Student: The target is a RyR domain containing protein from Olleya phage Harreka_1, possibly just one domain of it. Its site is mostly helical, with a few loops, and the binder is a nanobody.

Target sequence: MEKLEQIAKTCHAVHRAYCLQAGIKTQPEWDEVKTEHKLTVFSTIEKILSGEIKTQAQSHKNFVSFKKSNGWEYGVNYSVDLKTNPRLVENFEHLHLEDRIKESVFLECVKSFIN

Starting nanobody: QVQLQESGGGLVQAGGSLRLSCAASGSIASKFPMGWYRQAPGKEREQVAGITKSGRTLYADSVKGRFTISRDNDTVYLQMNSLKPEDTAVYYCAAWVSLFGAFPDAIFYWGQGTQVTVSS

Predicted structure:
């Protein structure tokens, strides 16, 4: 099995297990994940392994900047129609604990494969 | 922002080949996965193939072995061989942007589409 796909399967499974226990909506098991989502996972892992993404704070800042540049704003509820997302807080440490854990679990799982 | 322009569609006989091209503008598009979707009349738009910046590819089962996606910087190609009438559709280039992998909150950018018609 290719190393990148093995990393993806492992980190997806760990992240999914946390989300299910925490009651957070998440993706299906890896073999049932849509192609565009698999490619997104691969792309994100490659950025982590290359060092383009190093910390949860850096990743969060990039997420917020990107969403705001596309018209999204903070809102108590997630809504595609209103373009609101409760995760659009300025700093990573201001995220609710569940979201901080969710992001940290995936990032740290991927980083564990760096030599 | 990201703009996508398809070309290469047309009319071809069954068993023939076509090569679609998609030019992406905007430096952000070159950093994210891109791919092809298609929509036949009266059907929902469906995924055909995708490719990452690094060249990793995935295909829908219905086109495996017949279609090849490739990428050269900001241009994505779809080589379509052994075409069947069932491949008749409008083909859309797409790029999707997400900053997290396991449950991406992705934004899709779409091209205008290019018609592919496969006659029997």
């Amino acid at each position: 099995m290719e190393k990148l796909e093995q990393i993806a399967k492992t980190c997806h499974a760990v992240h999914r297990a946390y989300c299910l226990q925490a009651g957070i909506k998440t993706q299906p098991e890896w073999d049932e994940v849509k192609t565009e989502h698999k490619l997104t996972v691969f792309s994100t892992i490659e950025k982590i392994l290359s060092g383009e993404i190093k910390t949860q704070a850096q990743s969060h800042k990039n997420f917020v900047s990107f969403k705001k540049s596309n018209g999204w704003e903070y809102g108590v509820n997630y809504s595609v129609d209103l373009k609101t997302n409760p995760r659009l807080v300025e700093n990573f440490e201001h995220l609710h604990l569940e979201d901080r854990i969710k992001e940290s679990v995936f990032l740290e799982c991927v980083k564990s494969f760096i030599n | 922002q990201v703009q996508l322009q398809e070309s290469g569609g047309g009319l071809v006989q069954a068993g023939g080949s076509l090569r679609l091209s998609c030019a992406a503008s905007g430096s952000i598009a070159s950093k994210f996965p891109m791919g092809w979707y298609r929509q036949a009349p009266g059907k929902e738009r469906e995924q055909v193939a995708g490719i990452t910046k690094s060249g990793r590819t995935l295909y829908a089962d219905s086109v495996k072995g017949r279609f090849t996606i490739s990428r050269d910087n900001d241009t994505v190609y779809l080589q379509m061989n052994s075409l069947k009438p069932e491949d008749t559709a409008v083909y859309y280039c797409a790029a999707w942007v997400s900053l997290f992998g396991a449950f991406p909150d992705a934004i899709f950018y779409w091209g205008q589409g290019t018609q592919v018609t496969v006659s029997s």

Tutor: Every structure and outcome here is computed, and none is measured. Numbering is sequential along each chain, without an antibody scheme. Each mutant is made from the template, the best nanobody so far.

Student: In CDR3, L99 rests against target N62 and F63. What does L99Y do?

Tutor: It gives a better predicted binder and becomes the template. Y99 keeps both partners, and its ring may suit the aromatic F63 better.

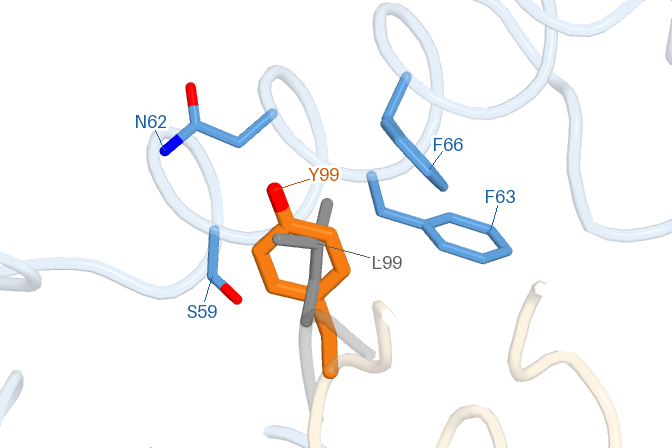
L99Y beside target N62, F63 and F66, with the old side chain gray, the new one orange and target residues blue. Dashes in these pictures mark polar contacts in a single prediction; the text counts only contacts that most of the models share.

Student: W96 in CDR3 touches target E36 and L39, and hydrogen-bonds to T40 and the E36 backbone. What about W96F?

Tutor: That is predicted to destabilize the complex, so W96 stays. The mutant cannot be placed reliably, perhaps because phenylalanine is smaller and lacks tryptophan's hydrogen-bond donor.

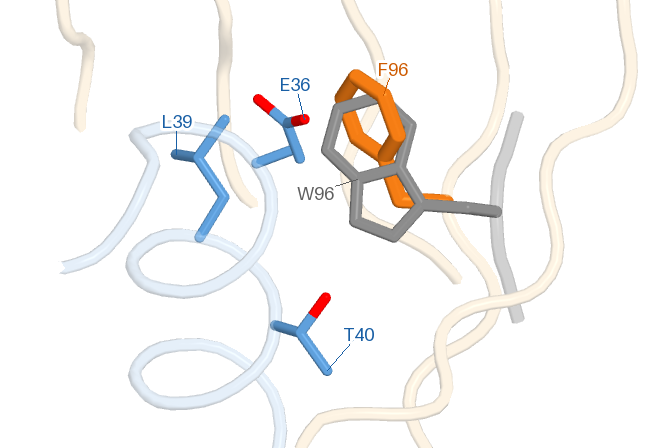
W96F near target E36, L39 and T40.

Student: And P104F, where the CDR3 proline only grazes target Y78?

Tutor: Predicted binding is about unchanged, and the template stands. F104 reaches target K25, T26 and Q27, but binder F103 loses Q27, so the effects may cancel.

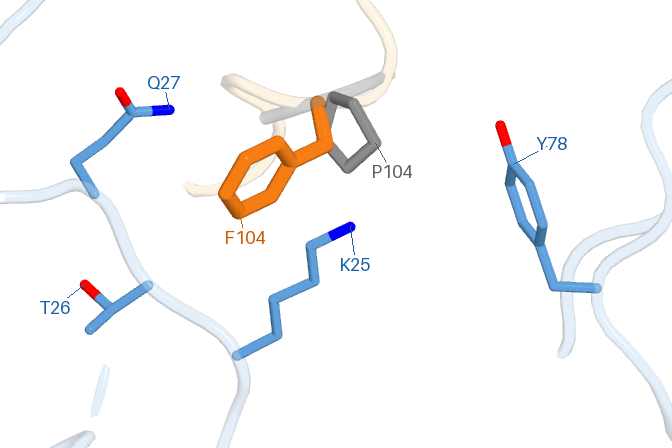
P104F with target K25, T26, Q27 and Y78.

Student: Next is R56V+P104Y+D105M. In CDR2, R56 pairs with target E2 and touches L4 and F42. P104 skims target Y78, while D105 contacts target F63, K67, Y78, N85 and R87.

Tutor: This is a far poorer predicted binder and is dropped. No dependable pose emerges. Removing two salt bridges could matter, but no single mutation can be blamed.

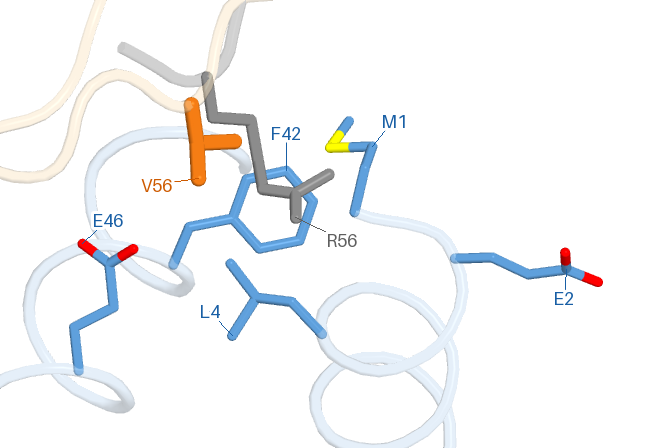
R56V near target E2, L4 and F42.

Student: What about I28L+P33Y+G101T? In CDR1, I28 touches target F66, and P33 target L39 and S43. In CDR3, G101 brushes target E103.

Tutor: The trio is predicted to destabilize the complex and is set aside. Its placement is uncertain, so crowding by Y33 is only a guess.

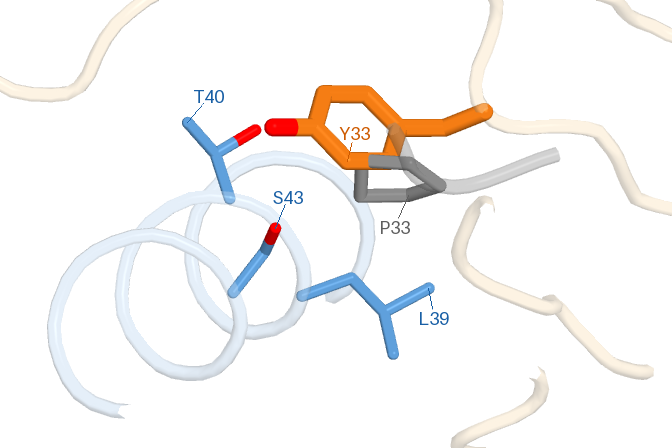
P33Y beside target L39, T40 and S43.

Student: I51L+R56P changes CDR2, where I51 hardly reaches target L39 and R56 has its salt bridge to target E2. What happens?

Tutor: It is a comparable predicted binder, so the template holds. L51 remains peripheral, P56 meets target M1 and F42, and binder T52 gains a hydrogen bond to target E46, possibly offsetting the lost bridge.

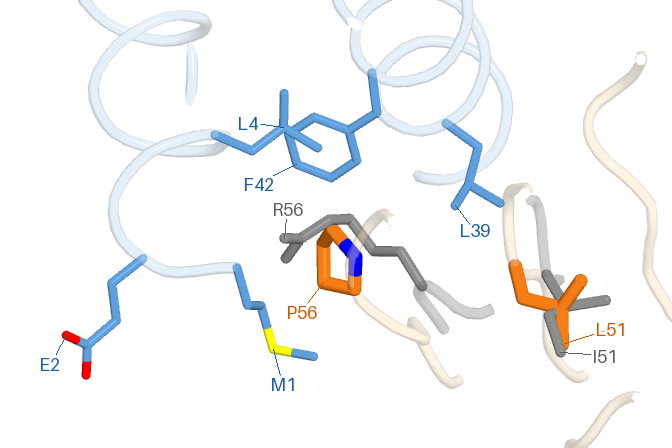
I51L+R56P with target M1, E2, L39 and F42.

Student: Nearby, S54 hydrogen-bonds to target E46. How does S54Y fare?

Tutor: It is predicted to stabilize the complex and is carried forward. Y54 lies against target E46 and hydrogen-bonds to S50 and E52, probably thanks to its longer reach. Binder T52 also bonds to target E46, and binder K53 pairs with target E52.

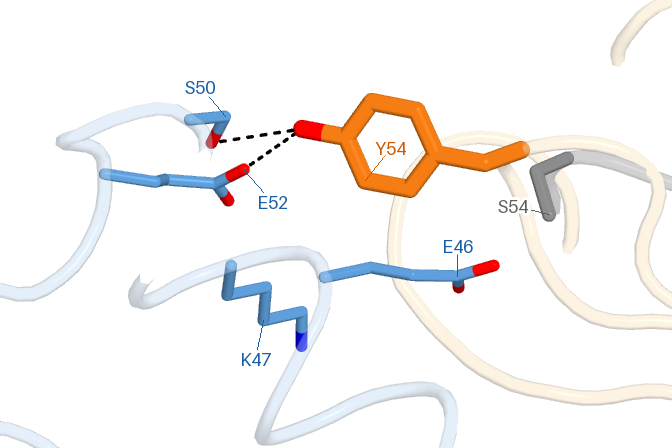
S54Y among target E46, K47, S50 and E52.

Student: And I51L+F100L+G101Q? I51 and G101 make only glancing contacts, while F100 in CDR3 sits against target H15, H37, V41, T44 and F106.

Tutor: The result is a poorer predicted binder, which is not kept. L100 retains only target T44 and F106, and binder D105 loses target K67. Those losses may outweigh the new hydrogen bonds from Q101 to target S59 and R87.

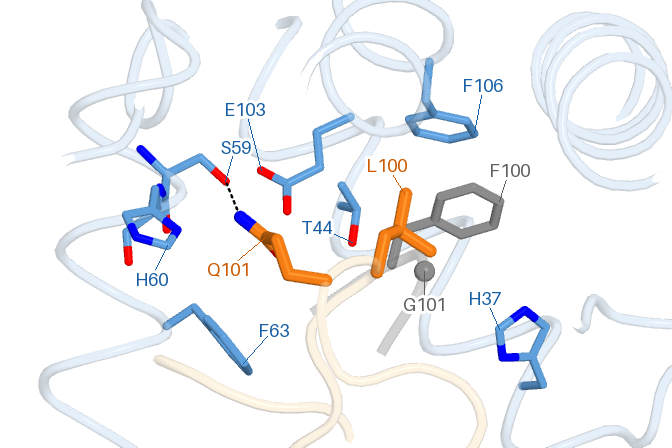
F100L+G101Q near target T44, S59, E103 and F106.

Student: In the template, D105 forms a salt bridge with target K67 and hydrogen-bonds to K67 and N85. What does D105K do?

Tutor: It is predicted to destabilize the complex greatly, so D105 remains. K105 finds no lasting partner, plausibly because target K67 and R87 repel another positive charge.

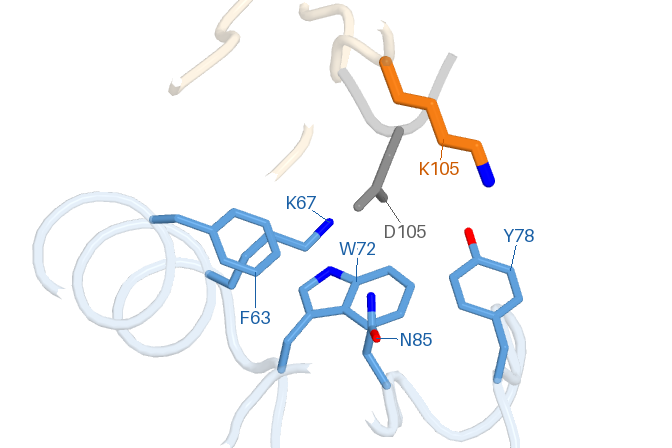
D105K beside target K67, Y78 and N85.

Student: L58 in CDR2 lies against target T35, K38, L39 and F42. What about L58I?

Tutor: A poorer predicted binder results, and leucine stays. I58 has the same partners, so they don't explain it, though contacts shift around binder F100.

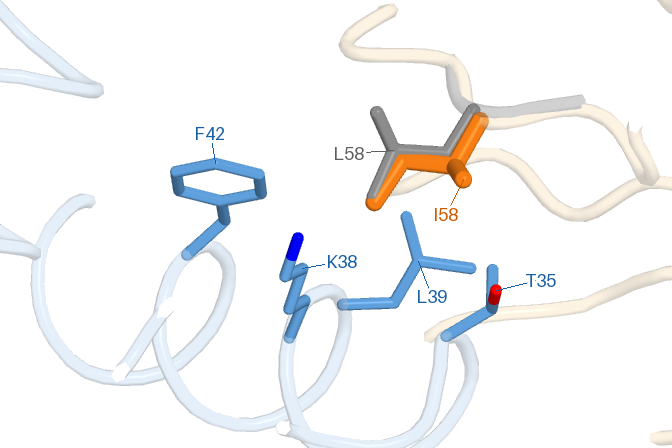
L58I with target T35, K38, L39 and F42.

Student: And V97L, where the CDR3 valine touches target F66?

Tutor: It is predicted to destabilize the complex and is left out. L97 still touches F66, now joined by binder F32, so the contacts offer no clear reason.

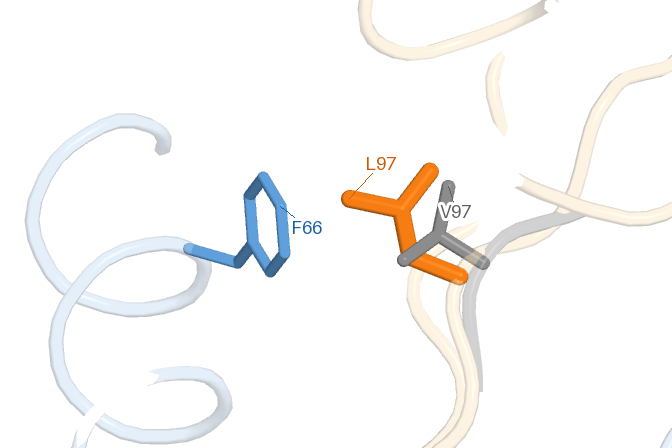
V97L beside target F66.

Student: Y99 now spans target N62, F63 and F66. What happens with the reversal, Y99L?

Tutor: That makes a far poorer predicted binder, so tyrosine is retained. L99 holds only target F63, and binder D105 loses its salt bridge to target K67. The broad ring seems to cover this aromatic patch and may steady CDR3.

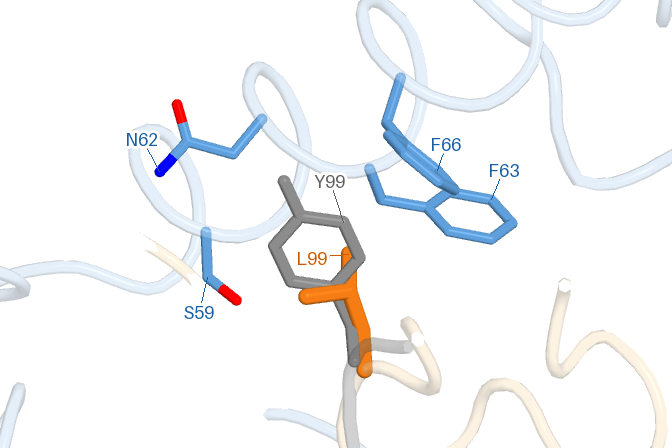
Y99L near target N62, F63 and F66.

Student: Consider R56T+G101P+A102N. R56 pairs with target E2 and E5 and touches L4 and F42, while G101 and A102 only skim the surface around target R87.

Tutor: Together they are predicted to stabilize the complex, giving a new template. T56 meets target M1, L4 and F42 and hydrogen-bonds to E46. P101 rests on target H15 and E103, and N102 on target F63. Closer packing may repay the lost salt bridges, but the credit cannot be divided.

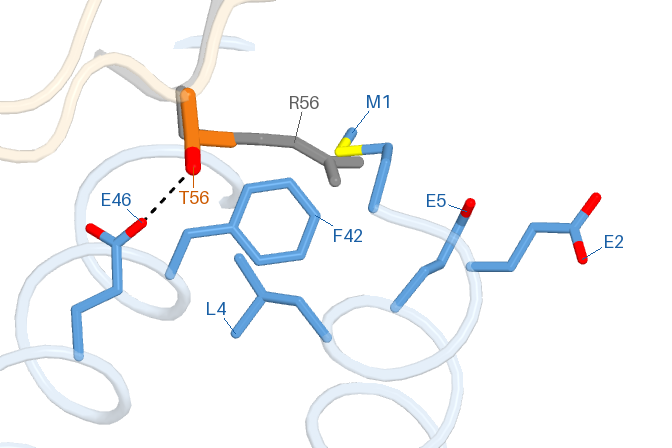
R56T among target M1, L4, F42 and E46.

Student: Y54 contacts target E46, K47, S50 and E52. How about Y54G?

Tutor: Predicted stability is about level, and the template keeps Y54. The G54 backbone hydrogen-bonds to target E46, and binder T52 regains target L39. These may compensate for losing the ring and binder K53's salt bridge.

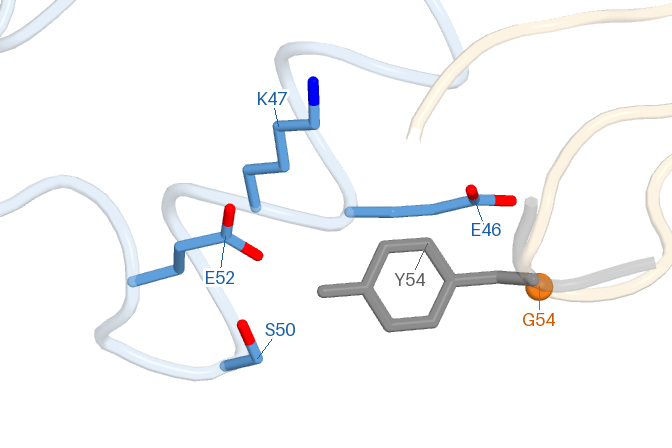
Y54G with target E46, K47, S50 and E52.

Student: What of F32Y+W96Y? F32 in CDR1 grazes target K47, and W96 still engages target E36, L39 and T40.

Tutor: This mutant is a poorer predicted binder and is discarded. Y32 merely brushes target F66, while Y96 touches only target T40, without tryptophan's hydrogen bonds. Either mutation could contribute.

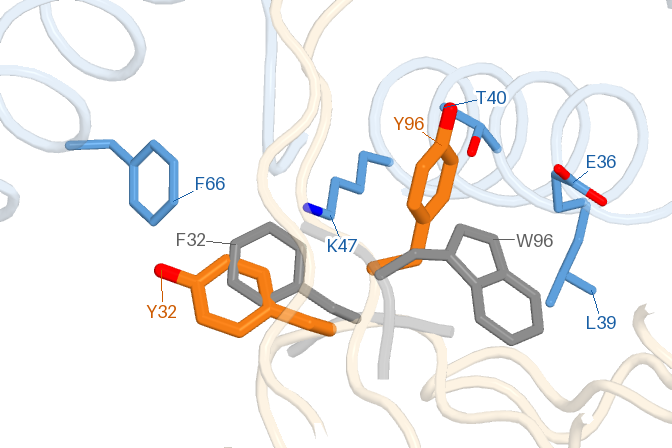
F32Y+W96Y near target E36, L39, T40, K47 and F66.

Student: And W96Y alone, starting from those same tryptophan contacts?

Tutor: It too is predicted to destabilize the complex, so W96 stays. Y96 touches target E36 and T40 but loses L39 and the hydrogen bonds. Taken with W96F, this suggests that tryptophan's shape and ring NH matter here.

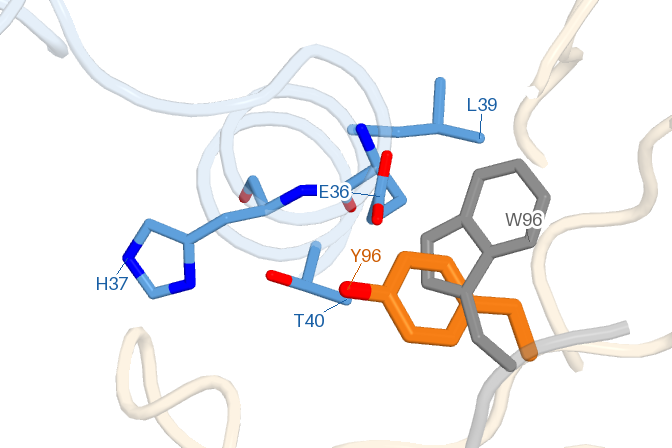
W96Y beside target E36, L39 and T40.

Student: What does K31S+F100S do? In CDR1, K31 bonds through its backbone to target K47, while F100 lies against target H15, H37, V41 and F106.

Tutor: It yields a better predicted binder and becomes the template. S31 keeps the backbone bond, S100 hydrogen-bonds to target E103, and binder P101 gains target T40 and V41. A small polar residue may let the loop resettle where leucine does not, though neither substitution at position 100 appears alone.

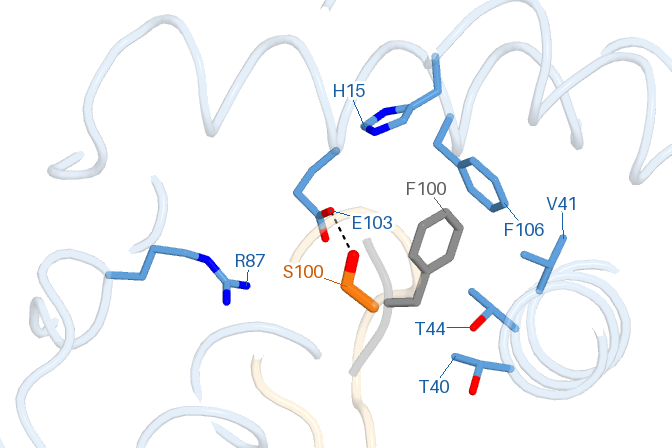
F100S among target H15, V41, E103 and F106.

Student: Which design is best overall?

Tutor: That one, carrying K31S+S54Y+R56T+L99Y+F100S+G101P+A102N. It is a far better predicted binder than the start, with a confidently modelled interface.

Final nanobody: QVQLQESGGGLVQAGGSLRLSCAASGSIASSFPMGWYRQAPGKEREQVAGITKYGTTLYADSVKGRFTISRDNDTVYLQMNSLKPEDTAVYYCAAWVSYSPNFPDAIFYWGQGTQVTVSS

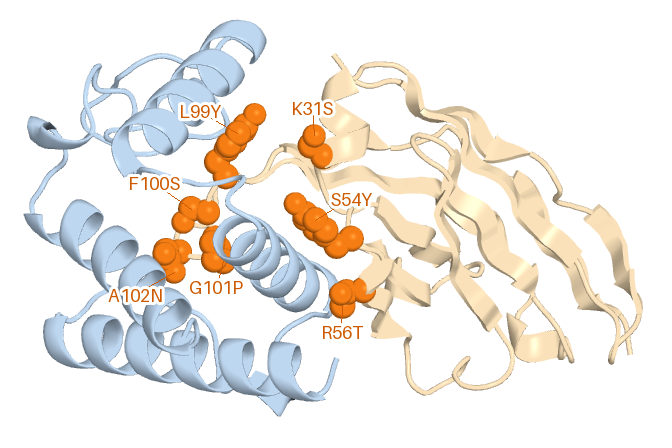
The final complex, with the target pale blue, the binder pale orange and side chains that differ from the start as orange spheres.

Student: So what does this target want from a binder?

Tutor: In CDR3, the predictions favor tryptophan at 96 to hydrogen-bond with target E36 and T40, tyrosine at 99 over target F63 and F66, and aspartate at 105 near the basic target K67 and R87. They also favor serine, proline and asparagine at 100 to 102, mixing packing with hydrogen bonds to target E103, though that evidence comes from combined mutations.

In CDR2, they favor leucine at 58. Tyrosine at 54 improves on serine, although glycine does about as well in a later template, and position 56 can do without a charge. They argue against smaller rings at 96, leucine at 99 and a positive charge at 105, and even against the conservative V97L and L58I.